Engineer: The target is a bacterial acyl carrier protein homolog: MRELTSEIKKEIRDIVYDFFSEECEVDINELNDNTSVVDDLDGDSLMLIELVDILKKKYSLNIQLQSIGKYLLKNPAETLEKVVQTTYLLYEYENDITNVGEK

The starting nanobody, numbered sequentially along its chain, is: EVQLVESGGGVVQPGGSLRLSCAASGFLLSDSFLYWYRQAAGIERELIASIFIWDATIYVDSVKGRFTISRDNSENTMYLQMNSLRAEDTGLYYCAAAVLIGDTVEDYWGQGTLVTVSS

Folding the sequences together gives this model.
Amino acid sequence: MRELTSEIKKEIRDIVYDFFSEECEVDINELNDNTSVVDDLDGDSLMLIELVDILKKKYSLNIQLQSIGKYLLKNPAETLEKVVQTTYLLYEYENDITNVGEK
Amino acid sequence: EVQLVESGGGVVQPGGSLRLSCAASGFLLSDSFLYWYRQAAGIERELIASIFIWDATIYVDSVKGRFTISRDNSENTMYLQMNSLRAEDTGLYYCAAAVLIGDTVEDYWGQGTLVTVSS
């Protein structure tokens, strides 16, 4: 389990916003925490996987598709706020994220 | 009882096609994270295709363009269409689902169906 510092949170949040701004060709000033990935950005879950791959490379994380999928079944990441929170947990817990959604 | 049942495996020549089926009972595939694995002799089981969140389809590079995963919600059945088959595609093919039951995500697996690609 990795330490999720305020500095890392800021870096991850910036990465998430920059990613969706670039991939969806939307001005970053038009994005906010309530922006819907599907409804507002016409995005899909392949974008989430691409985002996770960026984070894996930057922070040398060990994350498998199955772990992401299991977490998202229980905790849908429909908005940018939820995407950011999910990426925080992926950084902190990696594949152990499957246990975070509670017991 | 929750159950996944594969069918459609068999012997096929290189370049041929085969369609695998995976029928589910006891839960809805529409509510599930769905995937196909394959296992060749002496090798660990590998993920090859998935229907992921929001119905995105995902493939590993070795099968992209040749295999197609799909789901028929009215029959509660998942499929794997395999085209342009090669000898290295030989193995046991497992369907699987991750399903939210109450507060817990459960994994369910089929028993496997054998695909042999041979001249």
């Amino acid at each position: 389990m990795r330490e999720l510092t305020s500095e890392i949170k800021k870096e991850i949040r910036d990465i998430v916003y920059d990613f969706f701004s670039e991939e969806c060709e939307v001005d970053i000033n038009e994005l906010n925490d309530n922006t819907s990935v599907v409804d507002d950005l016409d995005g899909d879950s392949l974008m989430l996987i691409e985002l996770v791959d960026i984070l894996k490379k930057k922070y040398s994380l060990n994350i498998q598709l199955q772990s992401i999928g299991k977490y998202l079944l229980k905790n849908p990441a429909e908005t940018l706020e939820k995407v950011v929170q999910t990426t925080y947990l992926l950084y902190e817990y990696e594949n152990d994220i499957t246990n975070v959604g509670e017991k | 009882e929750v159950q996944l049942v594969e069918s459609g495996g068999g012997v096929v020549q290189p370049g041929g096609s085969l369609r695998l089926s995976c029928a589910a009972s006891g839960f809805l595939l529409s509510d599930s994270f769905l995937y196909w694995y394959r296992q060749a002799a002496g090798i660990e089981r590998e993920l090859i295709a998935s229907i992921f969140i929001w119905d995105a389809t995902i493939y590993v590079d070795s099968v992209k363009g040749r295999f197609t995963i799909s789901r028929d919600n009215s029959e509660n059945t998942m499929y794997l269409q395999m085209n342009s088959l090669r000898a290295e595609d030989t193995g046991l093919y497992y369907c699987a689902a991750a399903v939210l039951i109450g507060d817990t995500v459960e994994d369910y697996w089929g028993q496997g169906t054998l695909v042999t690609v041979s001249s």

Analyst: Every verdict on binding, like every structure, comes from computation rather than measurement.

Engineer: What happens with I53Q and D103E in the binder?

Analyst: This mutant ranks worse. In CDR2, I53 touches target S45 and L72 and makes a backbone hydrogen bond to S45; in CDR3, D103 makes one to target K74. The mutant cannot be placed reliably, and the effects of the changes cannot be separated.

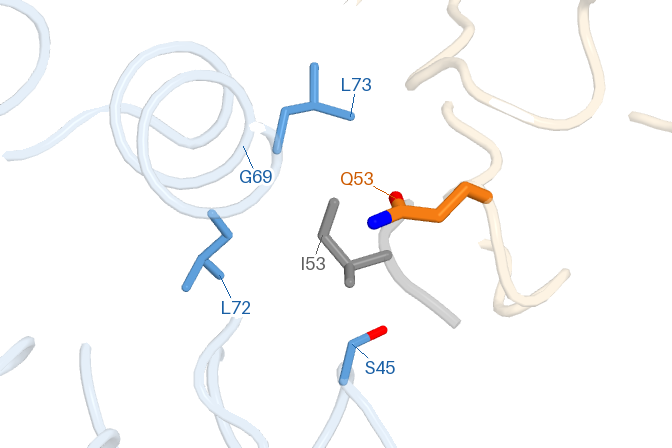
I53Q overlaid on the earlier pose, with the old side chain gray, the new one orange, and target S45, L72 and L73 blue. In every panel, a dashed line is a polar contact in that particular model; the text counts only contacts that most of the models share.

Engineer: What about W54S with V105Y?

Analyst: Together they are predicted to weaken binding greatly. CDR2's W54 lies against target V37, V38, D44, S45 and L48, while CDR3's V105 meets target K70, L73 and K74. No dependable structure emerges to show which change is responsible.

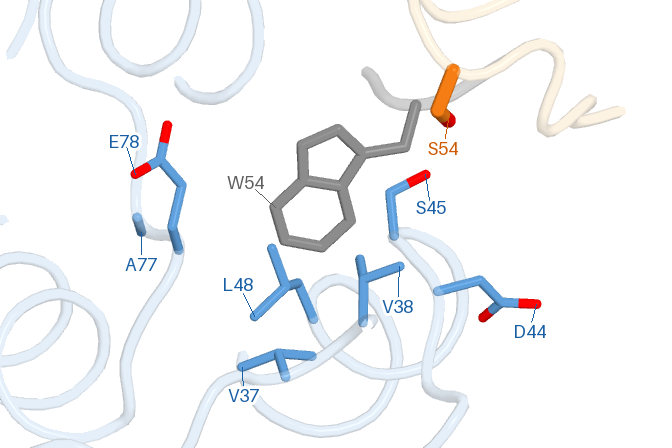
W54S on the earlier pose, near target V37, V38, D44 and S45.

Engineer: And I53Y alone?

Analyst: It ranks worse. The larger ring may not fit where isoleucine meets target S45 and L72 in this sequence, but its placement is too uncertain to tell.

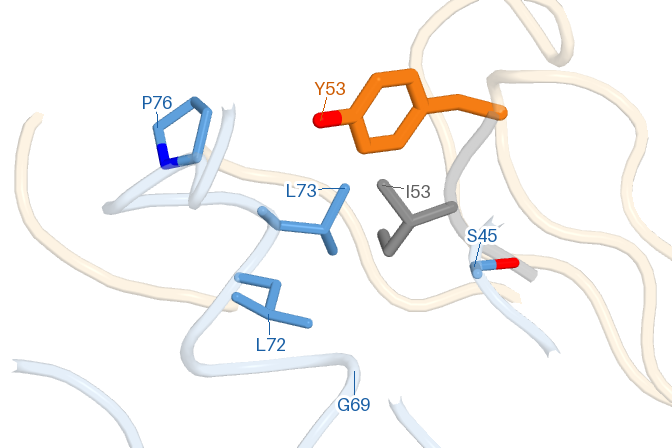
I53Y on the earlier pose, beside target S45, L72 and L73.

Engineer: How does W54D fare?

Analyst: It ranks better and becomes the parent sequence. Tryptophan's broad contact gives way to hydrogen bonds from aspartate to the side chain and backbone of target S45. These seem to outweigh the losses, which include binder I53's backbone bond to S45 and binder F52's contacts with target I68 and L72.

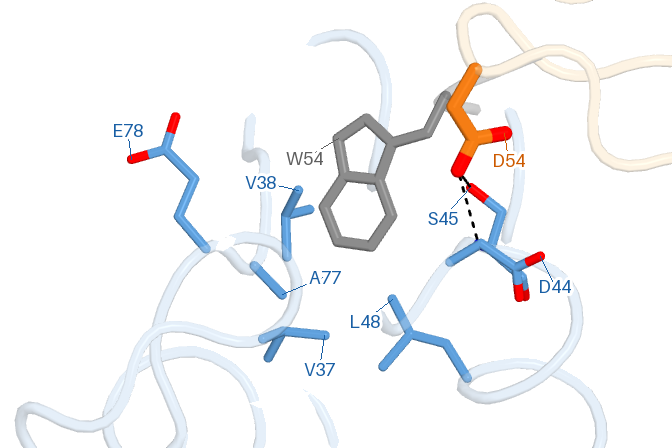
W54D with target V37, V38, D44, S45 and L48.

Engineer: Suppose that parent takes D54T and D107W.

Analyst: That is expected to hurt badly. The changes remove both the carboxylate bonded to target S45 and the one in CDR3 that forms a salt bridge with target K70. Either loss could matter, but the new arrangement is unresolved.

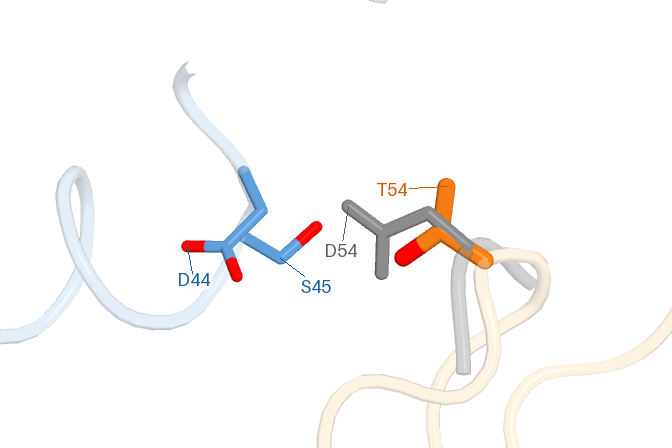
D54T on the earlier pose, beside target D44 and S45.

Engineer: What does F33N do in CDR1?

Analyst: It is predicted to strengthen binding, and is kept. Phenylalanine rests against target Q66 and G69, whereas asparagine hydrogen-bonds to the G69 backbone and touches target L73. Glycine leaves the helix backbone accessible, which probably suits a short polar side chain.

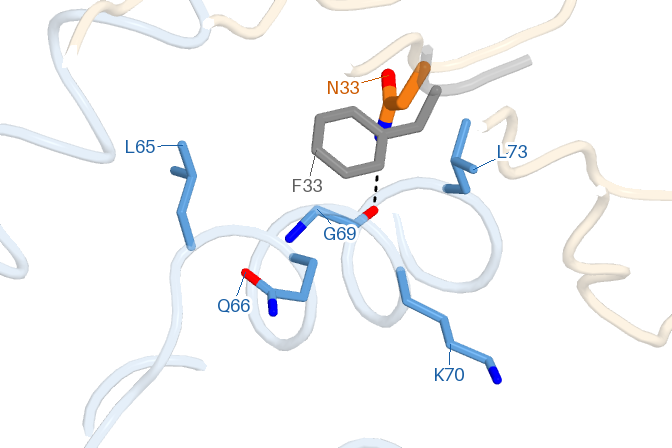
F33N facing target Q66, G69 and L73.

Engineer: And F52R in CDR2?

Analyst: The mutant ranks far worse. F52 covers target S45, L65 and G69, a largely nonpolar patch where burying a charge may be costly. Without a trustworthy pose, that remains an inference.

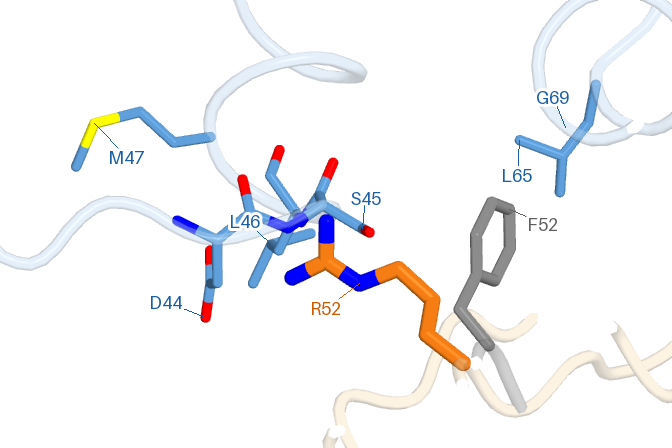
F52R on the earlier pose, among target S45, L65 and G69.

Engineer: What does I53Y do now that the binder has N33 and D54?

Analyst: Here it is expected to help, and it joins the parent sequence. I53 touches target L73, while tyrosine reaches both L72 and L73, and framework Y37 gains a hydrogen bond to target Q66. The same change ranks worse in the starting sequence, so context matters. Perhaps losing a bulky neighbor at binder position 33 or 54 makes room for the ring.

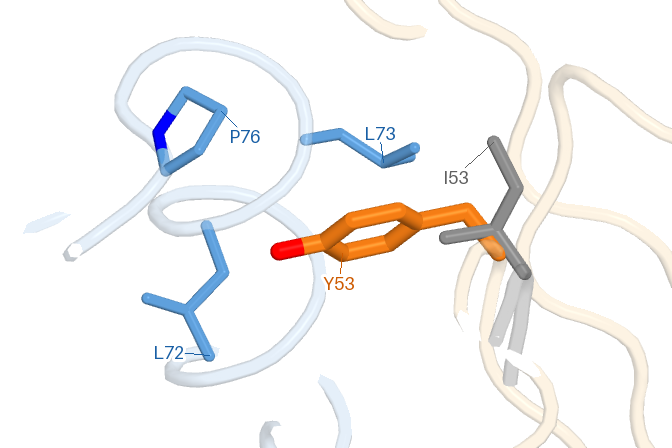
I53Y beside target L72, L73 and P76.

Engineer: How about N33Y together with A56R?

Analyst: Predicted binding weakens sharply. Tyrosine removes the amide that bonds to target G69, and arginine puts bulk and charge where CDR2's small A56 meets target S45 and L46. Either could be at fault, as the mutant has no reliable pose.

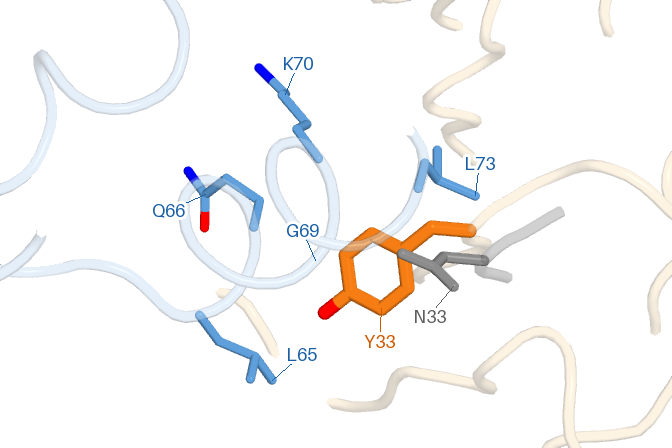
N33Y with target Q66, G69 and L73.

Engineer: What about V105Y by itself?

Analyst: It ranks far worse. Valine nestles against target K70, L73 and K74, but tyrosine keeps only K74. The binder shifts, and framework L47 loses target L65, suggesting that the ring is too large for this spot.

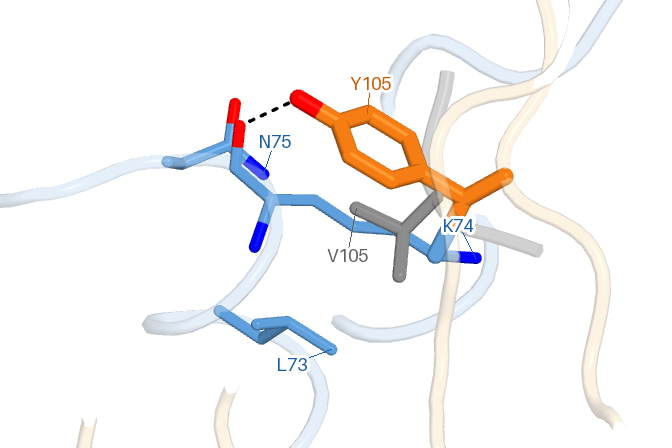
V105Y near target L73, K74 and N75, with the old binder laid onto the new pose.

Engineer: And T57L with A98D?

Analyst: The pair ranks better, and both carry forward. CDR2 position 57 only grazes target L46 with either side chain. In CDR3, A98 hardly reaches target L73, whereas aspartate hydrogen-bonds to target Q66 and lies against K70, whose positive charge should suit it. That points toward A98D, although neither change is seen alone.

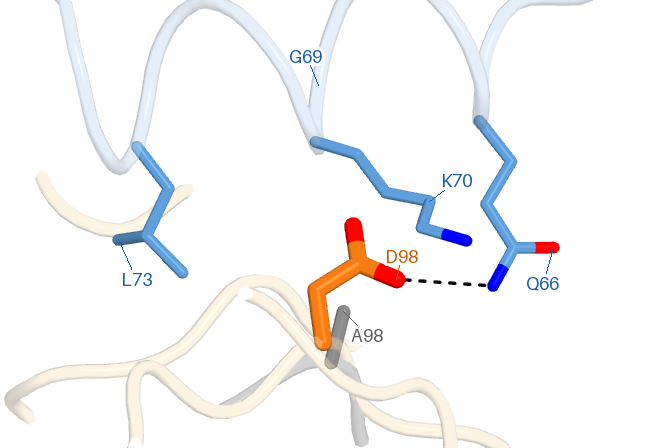
A98D alongside target Q66, K70 and L73.

Engineer: What follows from F52S?

Analyst: A large drop in predicted binding. Serine hydrogen-bonds to target S45 but gives up the ring's contacts with target I49, L65 and G69. The polar bond apparently cannot replace that hydrophobic packing.

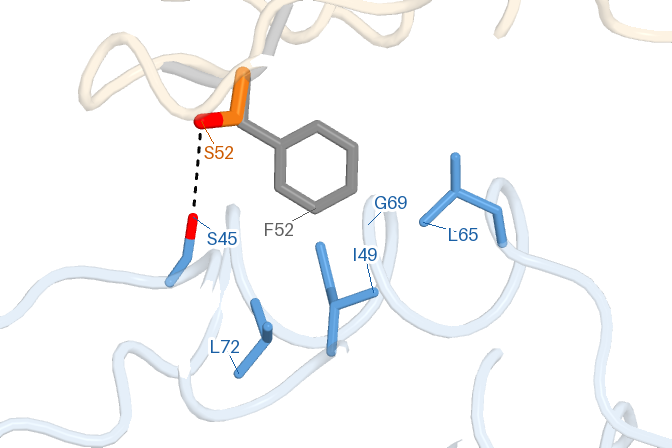
F52S among target S45, I49, L65 and G69.

Engineer: How does D98L compare with the parent sequence?

Analyst: It ranks far worse. Leucine still touches target K70 but cannot hydrogen-bond to Q66. Binder N33, F52 and Y53 also lose their packing against target G69, I49 and L72, respectively. This supports a role for the aspartate's polar chemistry beyond filling space.

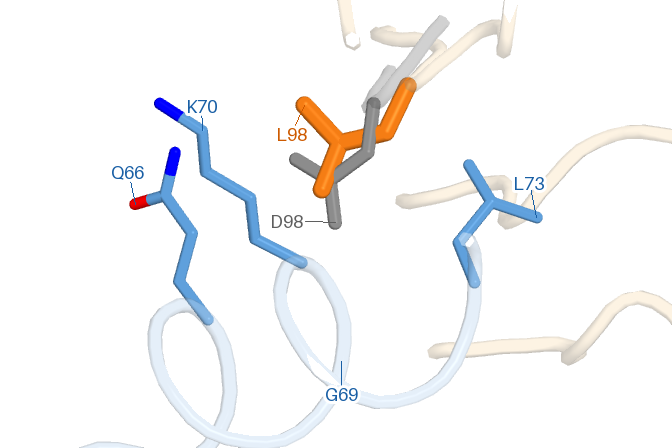
D98L next to target Q66, G69 and K70.

Engineer: What about F52I?

Analyst: It is expected to hurt greatly. Isoleucine retains target I49 and L65 but misses G69. Binder Y53 trades target L73 for S45 and L48, and binder D54 loses its hydrogen bonds to S45. Hydrophobicity alone seems insufficient; the flat ring may help position the whole loop.

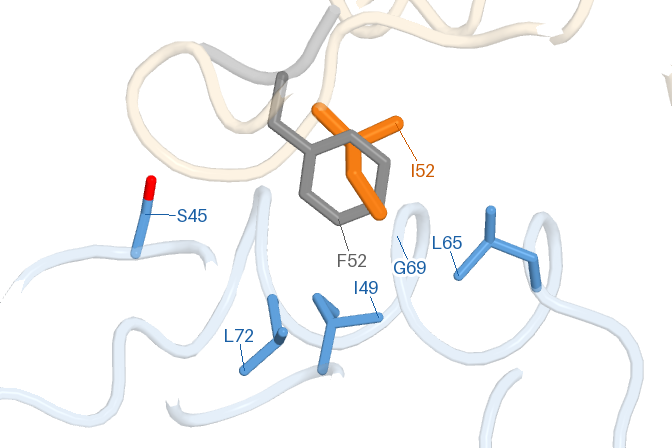
F52I with target S45, I49, L65 and G69.

Engineer: And S50W combined with V105Y?

Analyst: That mutant ranks far worse. CDR2's S50 only brushes target L65, while tryptophan sits against it. Y105 hydrogen-bonds to the backbone of target K70 and reaches K74 and T98, but leaves L73, and binder N33 loses its packing on target G69. With so much gained, the contacts do not readily explain the result, though it matches the other mutants carrying V105Y.

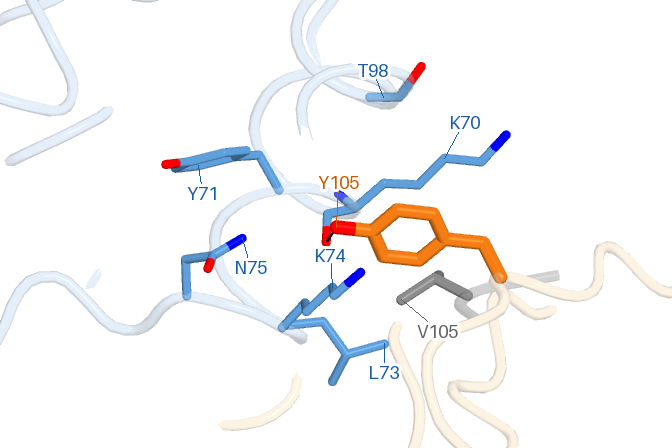
V105Y near target K70, L73, K74 and T98.

Engineer: What does T104E do in CDR3?

Analyst: The ranking is essentially unchanged, so the parent sequence keeps T104. Threonine scarcely meets target E102. Glutamate forms a salt bridge with target K74 but also approaches the negative E102, so attraction and repulsion may cancel.

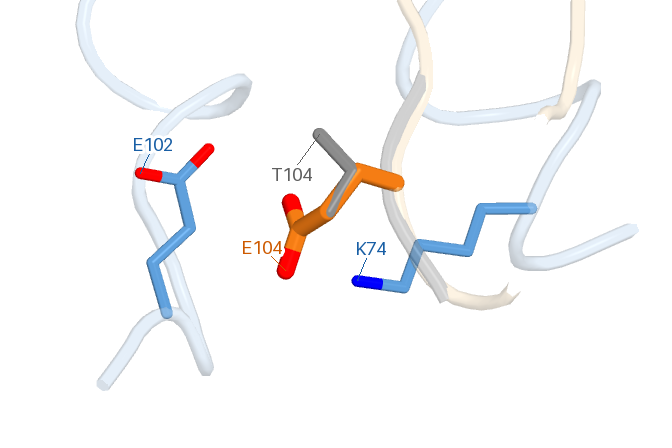
T104E with target K74 and E102.

Engineer: How about Y35R and Y53R?

Analyst: They are predicted to weaken binding substantially. CDR1 position 35 still touches target Q66, but R53 keeps only L73 of the target's L72 and L73. Framework Y37 loses its hydrogen bond to Q66, and framework L47 loses target L65. These losses may explain the drop, without singling out either arginine.

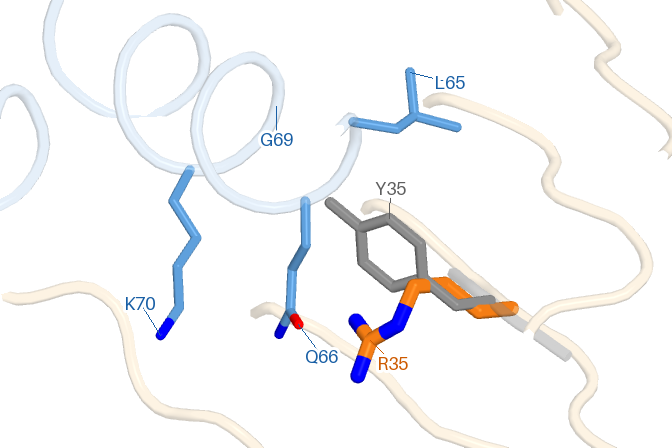
Y35R beside target L65, Q66, G69 and K70.

Engineer: Which design ranks best overall?

Analyst: The one carrying F33N, I53Y, W54D, T57L and A98D. It ranks far better than the start, and its interface is predicted with confidence: EVQLVESGGGVVQPGGSLRLSCAASGFLLSDSNLYWYRQAAGIERELIASIFYDDALIYVDSVKGRFTISRDNSENTMYLQMNSLRAEDTGLYYCAADVLIGDTVEDYWGQGTLVTVSS

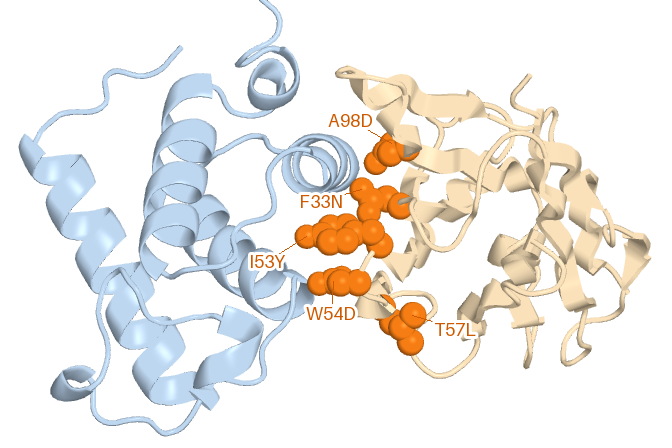
The final complex, with the target pale blue, the binder pale orange, and side chains that differ from the start as orange spheres.

Engineer: So what does this target want from a binder?

Analyst: The predictions favor hydrophobic packing supported by short polar side chains. Binder F52 covers target I49, L65 and G69, with binder L47 and I58 also against L65. Binder Y53 spans target L72 and L73, though it is favored only in the background containing N33 and D54. A compact valine at binder 105 fits against target K70 and L73.

The preferred polar contacts run from binder D54 to target S45, binder N33 to the target G69 backbone, and binder D98 and Y37 to target Q66. The best design also retains D107's salt bridge with target K70 and D103's backbone bond to target K74, though neither residue is varied alone.

In the binder, the predictions argue against arginine, serine or isoleucine at 52, leucine at 98 and tyrosine at 105. They also show no clear gain from a salt bridge that brings like charges together, as at 104.